# Side-chain swaps in a minibinder against ion-translocating oxidoreductase complex subunit G

The surface this binder covers has two parts: a helical stretch near the target's C-terminus, rich in aromatic and aliphatic side chains, and an exposed strand edge near its N-terminus. The target is subunit G of the ion-translocating oxidoreductase complex from Buchnera aphidicola subsp. Acyrthosiphon pisum. The 65-residue binder meets it with three helices, a short strand and the connecting loops.

Target sequence: MPSNIYHTFEKKSYKIKNKLLGDHKIHNLWVLFKNKKPVAAIVETTAPDGYSGAINMLVAAYFNGEIINARVLSHKETPGIGDKIDLSISNWITRFTGMYVASIEDKDFKLRKYGGKIEQFTGATITPQSVTNSIKRTVVFIKKIPFIFDFLNKGIYEYQKFFK

Starting binder: MTEREKKLEKFLEFLKKKVGKKEDVFEGLEMWDEDGNPLLKYKMEAIENGSLDAVEKFLKVLEKM

The predicted pose of the binder on its target:
Amino acid sequence: MPSNIYHTFEKKSYKIKNKLLGDHKIHNLWVLFKNKKPVAAIVETTAPDGYSGAINMLVAAYFNGEIINARVLSHKETPGIGDKIDLSISNWITRFTGMYVASIEDKDFKLRKYGGKIEQFTGATITPQSVTNSIKRTVVFIKKIPFIFDFLNKGIYEYQKFFK
Amino acid sequence: MTEREKKLEKFLEFLKKKVGKKEDVFEGLEMWDEDGNPLLKYKMEAIENGSLDAVEKFLKVLEKM
């Protein structure tokens, strides 16, 4: 995770559960603030359907759906086959930086073999598609965060009026 | 009923009116702050069950945000 860039923002930590993050486990969420406004988030997320099992990831995006970056944290992929999702092996995952996810129905956000715009690496399709789907679901979740905070904050002004 | 309880009921009615529609963002969502306080649980319980105890707990969560 490129933490040096994220140290220029104020951040707040949360724990979350949501099916868009690939399982029913608790995941870490960091919300980044600039001038006291939330602008982006970093989310621990899971691609549960890698060829060799679950792939644990970090995804960072702005709330408009633009991906800041994505990174694999851990995997059990076979060396020389599916392990090219790992930045230490290949830069394939860096291609997501600057891409947008419009919605869960975004047809461009899948591998070229399936009619999308995302280039795969040679020798594997299951794992890069699993990672691609995980990134898509996670950005869809990130785009909902402003609505979550609006819901959480709704009524604070009215609370002060009712409870002077 | 106490004056505070009357105010809590008015606030609950406001919450139900302003946020009473189900949103996709809340489907299956659980969220906690770094201290382990449930951020959504009490507000959702207040809206769904009408509990003044849940409203009070939500207000304490709101004050920490």

All structures and binding effects here are computed, and only experiments could confirm them. Each round makes one or more swaps in the binder and is compared with the running best, initially the starting design.

## Met31 to Val

What happens when Met31, on the binder's strand, becomes Val?

Computed binding goes down, and Met stays. Its long, flexible side chain reaches target Tyr14, Ile16 and Phe149, whereas Val keeps only Ile16. A short side chain that branches near the backbone probably cannot extend far enough into this hydrophobic patch.

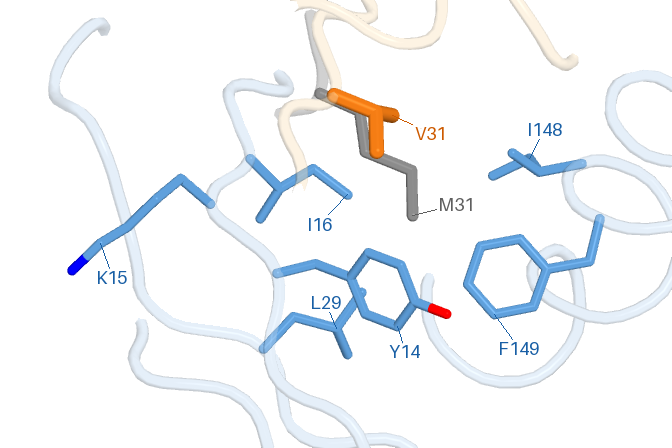
Met31 to Val, with the old side chain in gray, the new one in orange and target residues, including Tyr14, Ile16 and Phe149, in blue. In every panel, a dashed line is a polar contact in that particular model; the description keeps to bonds found in a majority of the models.

## Arg4 to Ala

Does swapping Arg4 to Ala, early in the first helix, matter?

The modelled interaction is about the same, so the swap is not kept. Arg only grazes target Phe163, and Ala makes no lasting contact, suggesting that there is little to lose here.

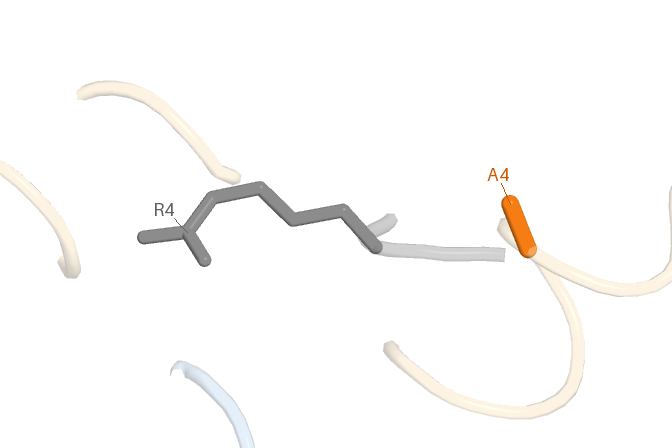
Arg4 to Ala, with the old binder laid onto the new pose and no target residue near enough to draw.

## Phe11 to Leu

How does Phe11 to Leu fare in the first helix?

Computed binding holds level, and Phe remains. Leu gives up target Phe163 but still lies against Gly155, Glu158, Tyr159 and Phe162. A smaller hydrophobic side chain seems able to do most of the ring's work.

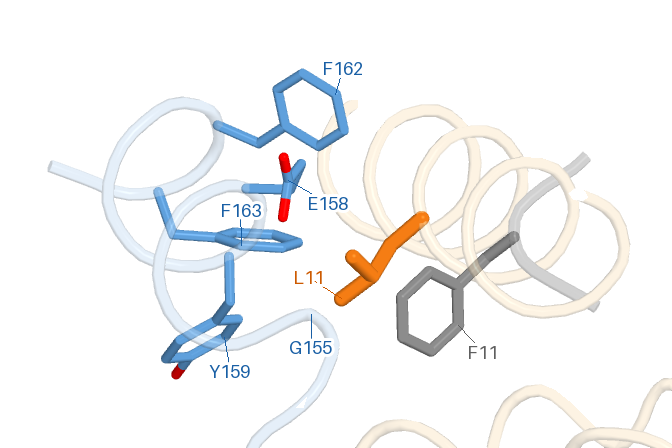
Phe11 to Leu beside target Gly155, Glu158, Tyr159, Phe162 and Phe163.

## Val25 to Glu, Glu30 to Tyr and Trp32 to Asn

What comes of Val25 to Glu in a loop, with Glu30 to Tyr and Trp32 to Asn on the strand?

The set underperforms in silico and is dropped. In the running best, Val25 touches target Lys144, while Glu30 and Trp32 form backbone hydrogen bonds with target Lys17 and Lys15. The variant cannot be placed reliably, so its contacts are unknown. Losing the broad Trp ring may unsettle the strand pairing, but no swap can be singled out.

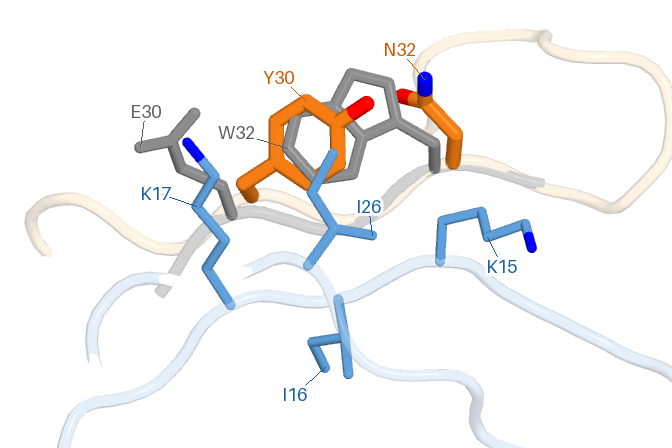
Glu30 to Tyr and Trp32 to Asn near target Lys15, Ile16, Lys17 and Ile26.

## Leu39 to Phe

What does Leu39 to Phe do in the loop after the strand?

It is expected to hurt, so Leu stays. Leu spans target Tyr14 and Leu152, linking the strand and helical parts of the site, while Phe touches only Leu152. The flat, rigid ring may fit that junction less well.

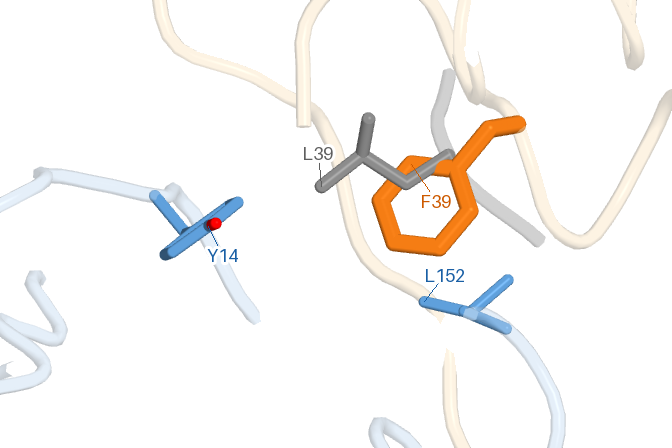
Leu39 to Phe with target Tyr14 and Leu152.

## Leu29 to Asp

What if a binder loop takes on a charge through Leu29 to Asp?

The calculation finds little difference, and Leu is retained. Hydrophobic contact with target Phe141 and Ile148 gives way to a hydrogen bond with target Asn18, and binder Asp24 gains a salt bridge to target Lys154. The polar gains may offset the lost packing.

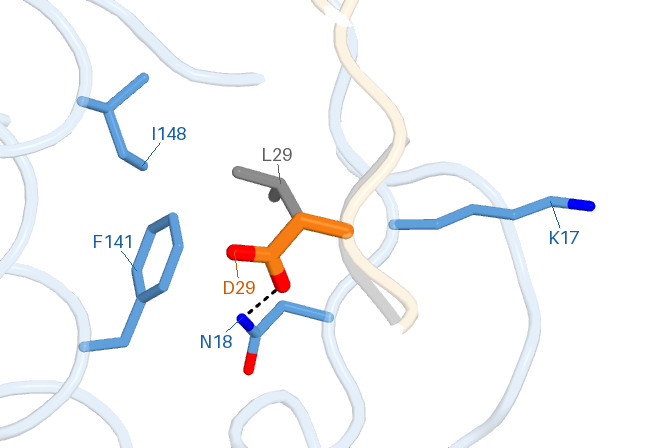
Leu29 to Asp among target Lys17, Asn18, Phe141 and Ile148.

## Leu8 to Lys, Lys10 to Ile and Lys18 to Glu

How does the design respond to Leu8 to Lys, Lys10 to Ile and Lys18 to Glu, all in the first helix?

The modelled interaction gets stronger, and this becomes the running best. Lys8 keeps the contact with target Phe163, and Ile10 settles against target Phe162, which Lys only brushed. Glu18 still touches target Lys154, replacing a like charge with an opposite one. Better packing or charge matching could explain the gain, though the swaps are not tested separately.

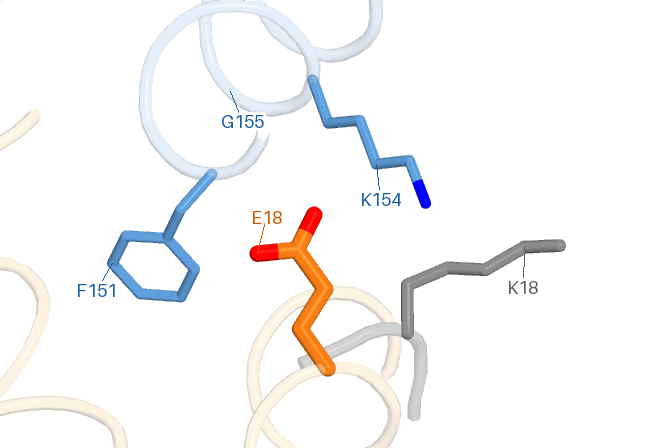
Lys18 to Glu beside target Phe151, Lys154 and Gly155.

## Leu39 to Val

What happens when Leu39 to Val shortens that loop side chain?

Computed binding probably goes down, and Leu stays. Like Phe, Val keeps target Leu152 and loses target Tyr14. With both a larger and a smaller replacement missing that contact, shape appears to matter beyond hydrophobicity.

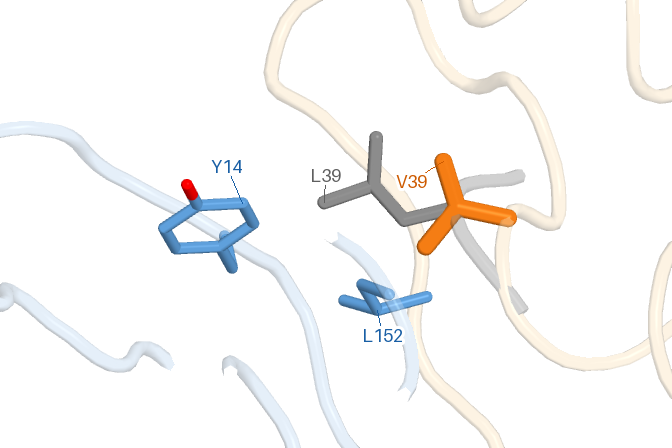
Leu39 to Val with target Tyr14 and Leu152.

## Phe14 to Arg, Met31 to Trp and Met65 to Lys

What follows from Phe14 to Arg in the first helix, Met31 to Trp on the strand and Met65 to Lys at the binder's end?

The calculation disfavors the set, which is discarded. Phe14 rests against target Lys154 and Glu158, whereas Arg forms a salt bridge with Glu158 and touches Phe162. Trp31 keeps Met's partners and adds target Leu29, Ile145, Ile148 and Leu152. However, Lys65 lets go of target Ile156, and binder Leu39 loses target Tyr14 and Leu152, perhaps crowded out by Trp. New contacts at one position can come with losses at others.

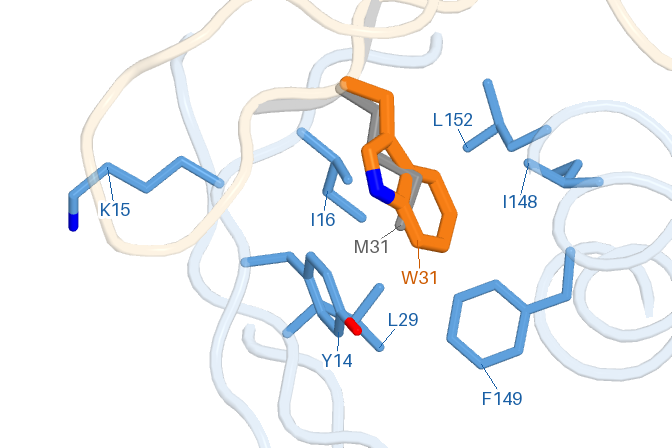
Met31 to Trp among target residues including Tyr14, Ile16, Ile148, Phe149 and Leu152.

## Ile10 to Glu

Does Ile10 to Glu in the first helix change anything?

Predicted binding is essentially unchanged, and Ile remains. Glu also lies against target Phe162, so this contact does not seem to require a hydrophobic residue.

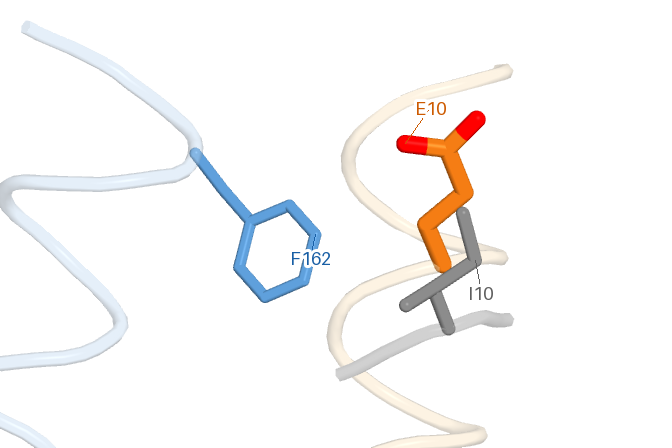
Ile10 to Glu next to target Phe162.

## Glu18 to Ile, Leu29 to Tyr and Leu40 to Met

How does Glu18 to Ile in the first helix fare alongside the loop swaps Leu29 to Tyr and Leu40 to Met?

The modelled interaction gets far weaker, and none is kept. Beforehand, Glu18 meets target Lys154, binder Leu29 meets target Phe141 and Ile148, and Leu40 sits among target Ile148, Phe151 and Leu152. No trustworthy arrangement emerges for the variant, so contacts cannot show which swap is responsible.

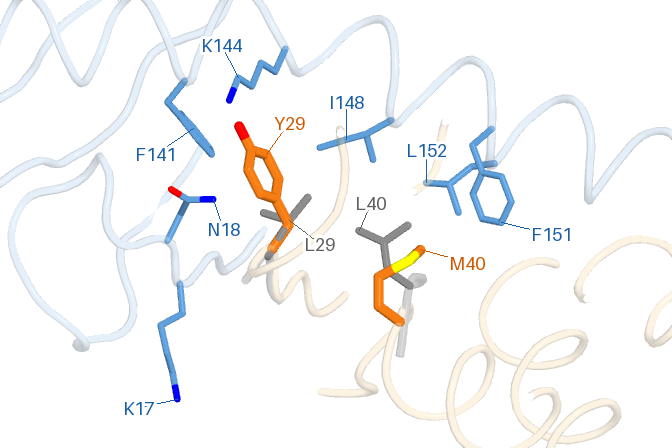
Leu29 to Tyr and Leu40 to Met near target residues including Phe141, Ile148, Phe151 and Leu152.

## Lys22 to Arg, Asp53 to Glu and Lys60 to Glu

What about Lys22 to Arg in a loop, with Asp53 to Glu and Lys60 to Glu in the third helix?

Computed binding goes up sharply, and all three enter the running best. Direct contacts explain little: Arg22 lies against target Phe147 as Lys did, and positions 53 and 60 have no stable target partner before or after. Elsewhere, binder Leu15 and Val19 gain target Phe151 while Leu40 loses it, and Asp24 gains a backbone hydrogen bond to target Lys144. Glu's greater helix propensity than Asp, or a more negative binder facing a lysine-rich target, might contribute.

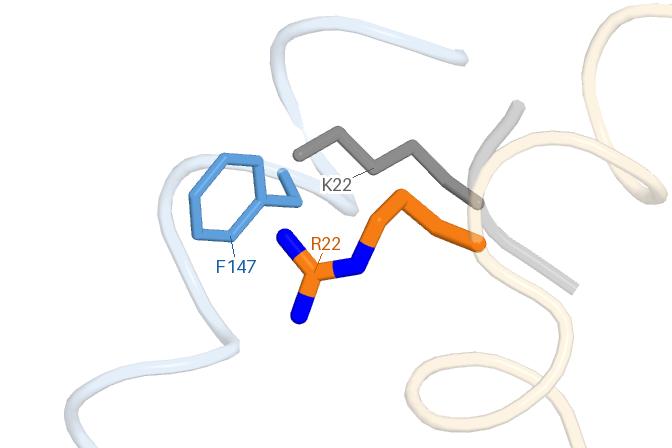
Lys22 to Arg beside target Phe147.

## Glu9 to Ala, Met31 to Ile and Glu48 to Lys

What results when Met31 to Ile on the strand joins the helix swaps Glu9 to Ala and Glu48 to Lys?

The variant underperforms in silico and is set aside. Ile31 keeps target Tyr14 and Ile16 but misses Phe149, while positions 9 and 48 stay off the interface. Ile branches near the backbone as Val does, which may limit its reach, but the shift toward positive charge could also be at fault.

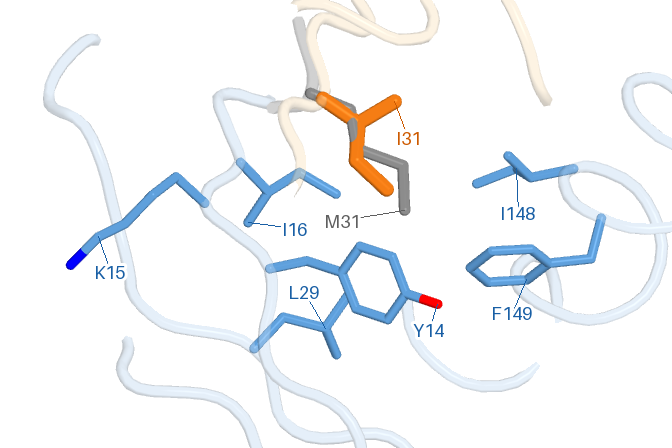
Met31 to Ile with target residues including Tyr14, Ile16 and Phe149.

## Ile10 to Phe, Phe14 to Arg and Leu39 to Val

Where do Ile10 to Phe and Phe14 to Arg in the first helix, plus Leu39 to Val in the loop, leave the design?

They are expected to hurt a great deal and are dropped. Phe10 reaches target Phe162, which Ile10 no longer holds in the running best. Arg14 again pairs with target Glu158 but gives up Lys154 and Gly155. Val39 loses target Tyr14 and only skims Leu152. Both Arg14 and Val39 appear in earlier disappointing designs, though their shares here cannot be separated.

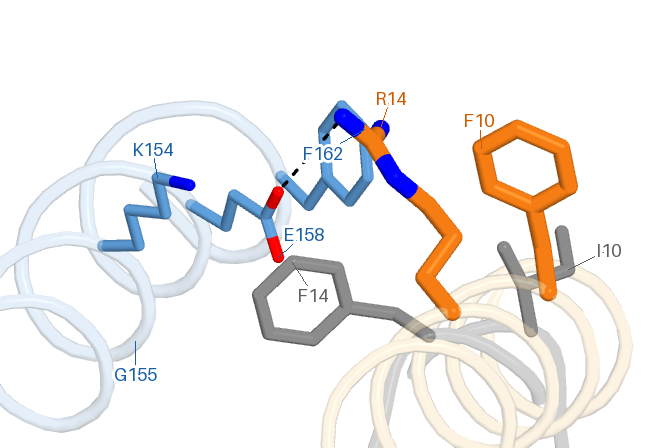
Phe14 to Arg and Ile10 to Phe near target Lys154, Gly155, Glu158 and Phe162.

## Arg4 to Trp

What does a large ring do at the start of the first helix, as in Arg4 to Trp?

The modelled interaction gets weaker, so Arg stays. Trp makes fuller contact with target Phe163 than Arg does, but binder Lys8 loses that same residue. The ring may simply displace an existing contact, although this does not fully explain the decline.

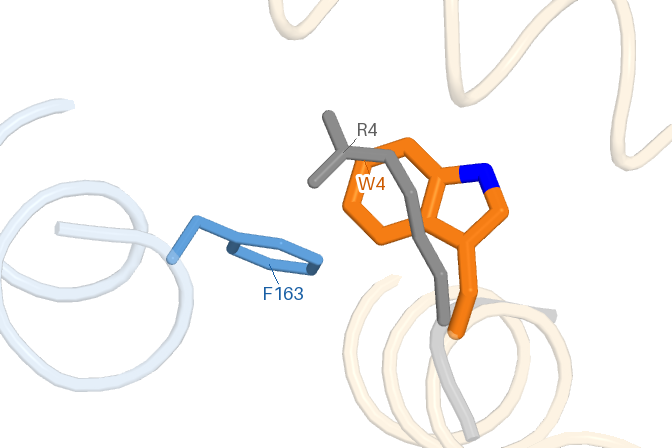
Arg4 to Trp beside target Phe163.

## Ile10 to Lys, Glu23 to Pro and Glu48 to Lys

How do the helix swaps Ile10 to Lys and Glu48 to Lys combine with Glu23 to Pro in a loop?

Computed binding goes down steeply, and the running best stands. None of these positions grips the target before or after, with Lys10 merely brushing target Phe162. Elsewhere, binder Phe26 loses target Ile148, and Trp32 loses target Ile26. Added positive charge or a loop constrained by Pro are plausible indirect causes.

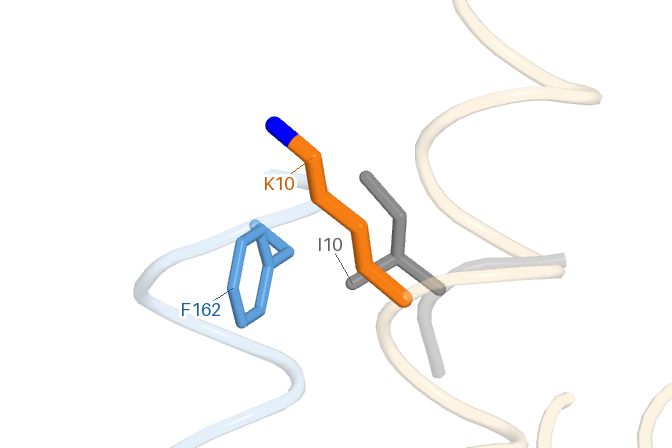
Ile10 to Lys next to target Phe162.

## Lys43 to Ala

What is the effect of Lys43 to Ala in the second helix?

It is favored by the calculation and carried forward. Ala touches target Phe151 as Lys did, binder Leu40 regains that ring, and Asp24 adds a salt bridge to target Lys144. A small, helix-friendly residue may let its neighbors settle around Phe151, while also removing a charge from a hydrophobic patch.

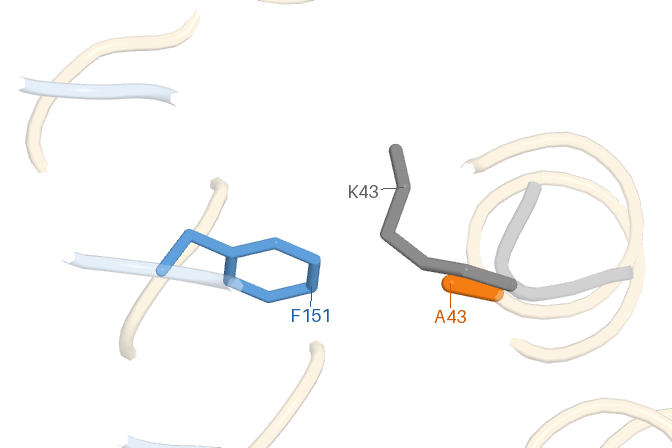
Lys43 to Ala beside target Phe151.

## Asp24 to Glu, Leu29 to Phe and Met31 to Leu

What happens with Asp24 to Glu and Leu29 to Phe in the loop, and Met31 to Leu on the strand?

The design performs about equally in silico and is not adopted. Glu24 loses Asp's hydrogen bond and salt bridge to target Lys144. Phe29 adds target Ile16 to Phe141 and Ile148, while Leu31 keeps target Tyr14 and Ile16 without Phe149. Gains and losses may cancel, so missing Phe149 is not always decisive.

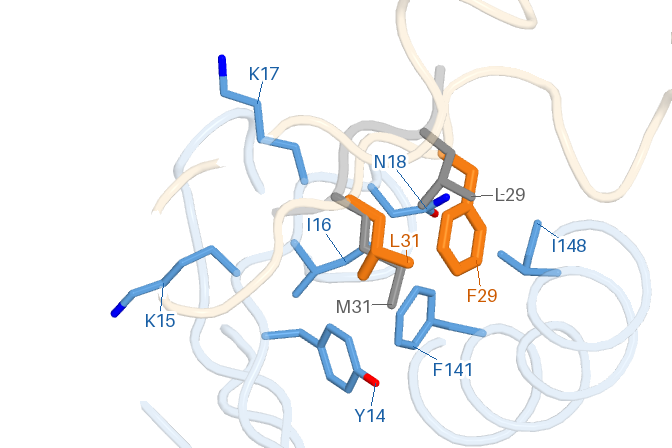
Met31 to Leu and Leu29 to Phe among target residues including Tyr14, Ile16, Phe141 and Ile148.

## Lys7 to Val, Val19 to Met and Phe58 to Tyr

Do Lys7 to Val and Val19 to Met in the first helix, with Phe58 to Tyr in the third, shift the balance?

Computed binding hardly moves, and the swaps are left out. Val7 trades a hydrogen bond to the backbone of target Phe162 for nonpolar contact with that residue, and keeps Phe163. Met19 holds target Phe151 as Val did, while Tyr58 draws back from target Phe151 and Leu152. These changes seem to even out.

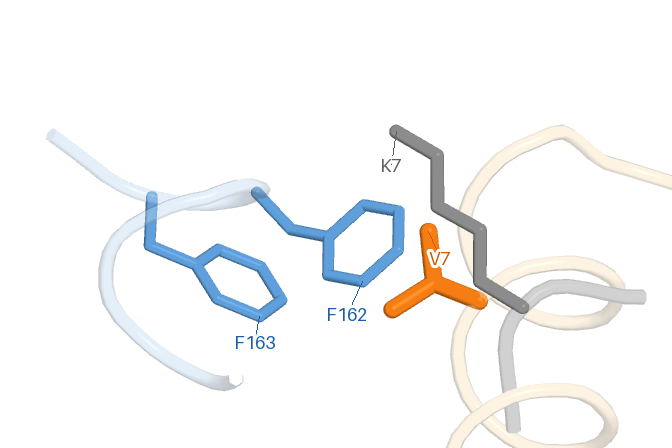
Lys7 to Val near target Phe162 and Phe163.

## Which design is best overall?

The design produced by Lys43 to Ala is the best, and it far outperforms the start in silico, with a confidently modelled interface. It also carries Leu8 to Lys, Lys10 to Ile, Lys18 to Glu, Lys22 to Arg, Asp53 to Glu and Lys60 to Glu.

Final binder: MTEREKKKEIFLEFLKKEVGKREDVFEGLEMWDEDGNPLLKYAMEAIENGSLEAVEKFLEVLEKM

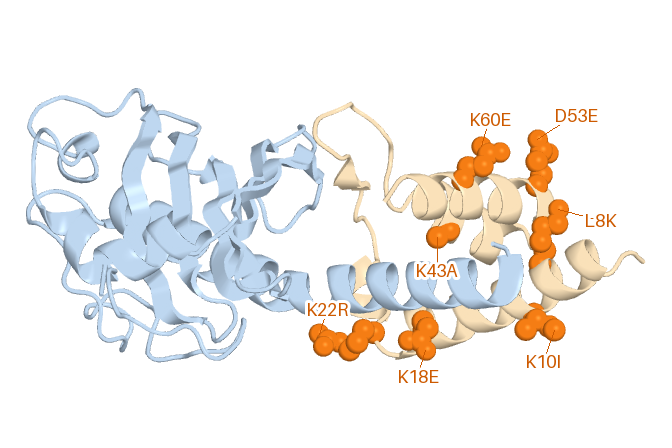
The final complex, with the target in pale blue, the binder in pale orange and side chains that differ from the start as orange spheres.

## What does this target want from a binder?

The predictions favor hydrophobic cover over the target's helical surface. Binder Leu15, Val19, Phe26, Leu40 and Phe58 surround target Phe151, with a small Ala preferred to Lys at position 43. Binder Phe11, Phe14, Leu59 and Leu62 cover the stretch from target Lys154 to Phe163, and Leu is tolerated at 11.

At the strand edge, the favored design pairs the backbone of binder Glu30, Trp32 and Glu34 with target Lys17, Lys15 and Ser13. Binder position 31 suits a long, flexible hydrophobic residue such as Met, or possibly Leu, and position 39 suits Leu, which reaches target Tyr14.

Around this core, binder Glu18 and Asp24 form salt bridges with target Lys154 and Lys144. Every predicted gain makes the binder more negative, though not every such change helps. The calculations argue against Val at 31, Phe and probably Val at 39, and Trp at 4. Less directly, since they come only in combinations, Arg at 14 and added lysines also look best avoided.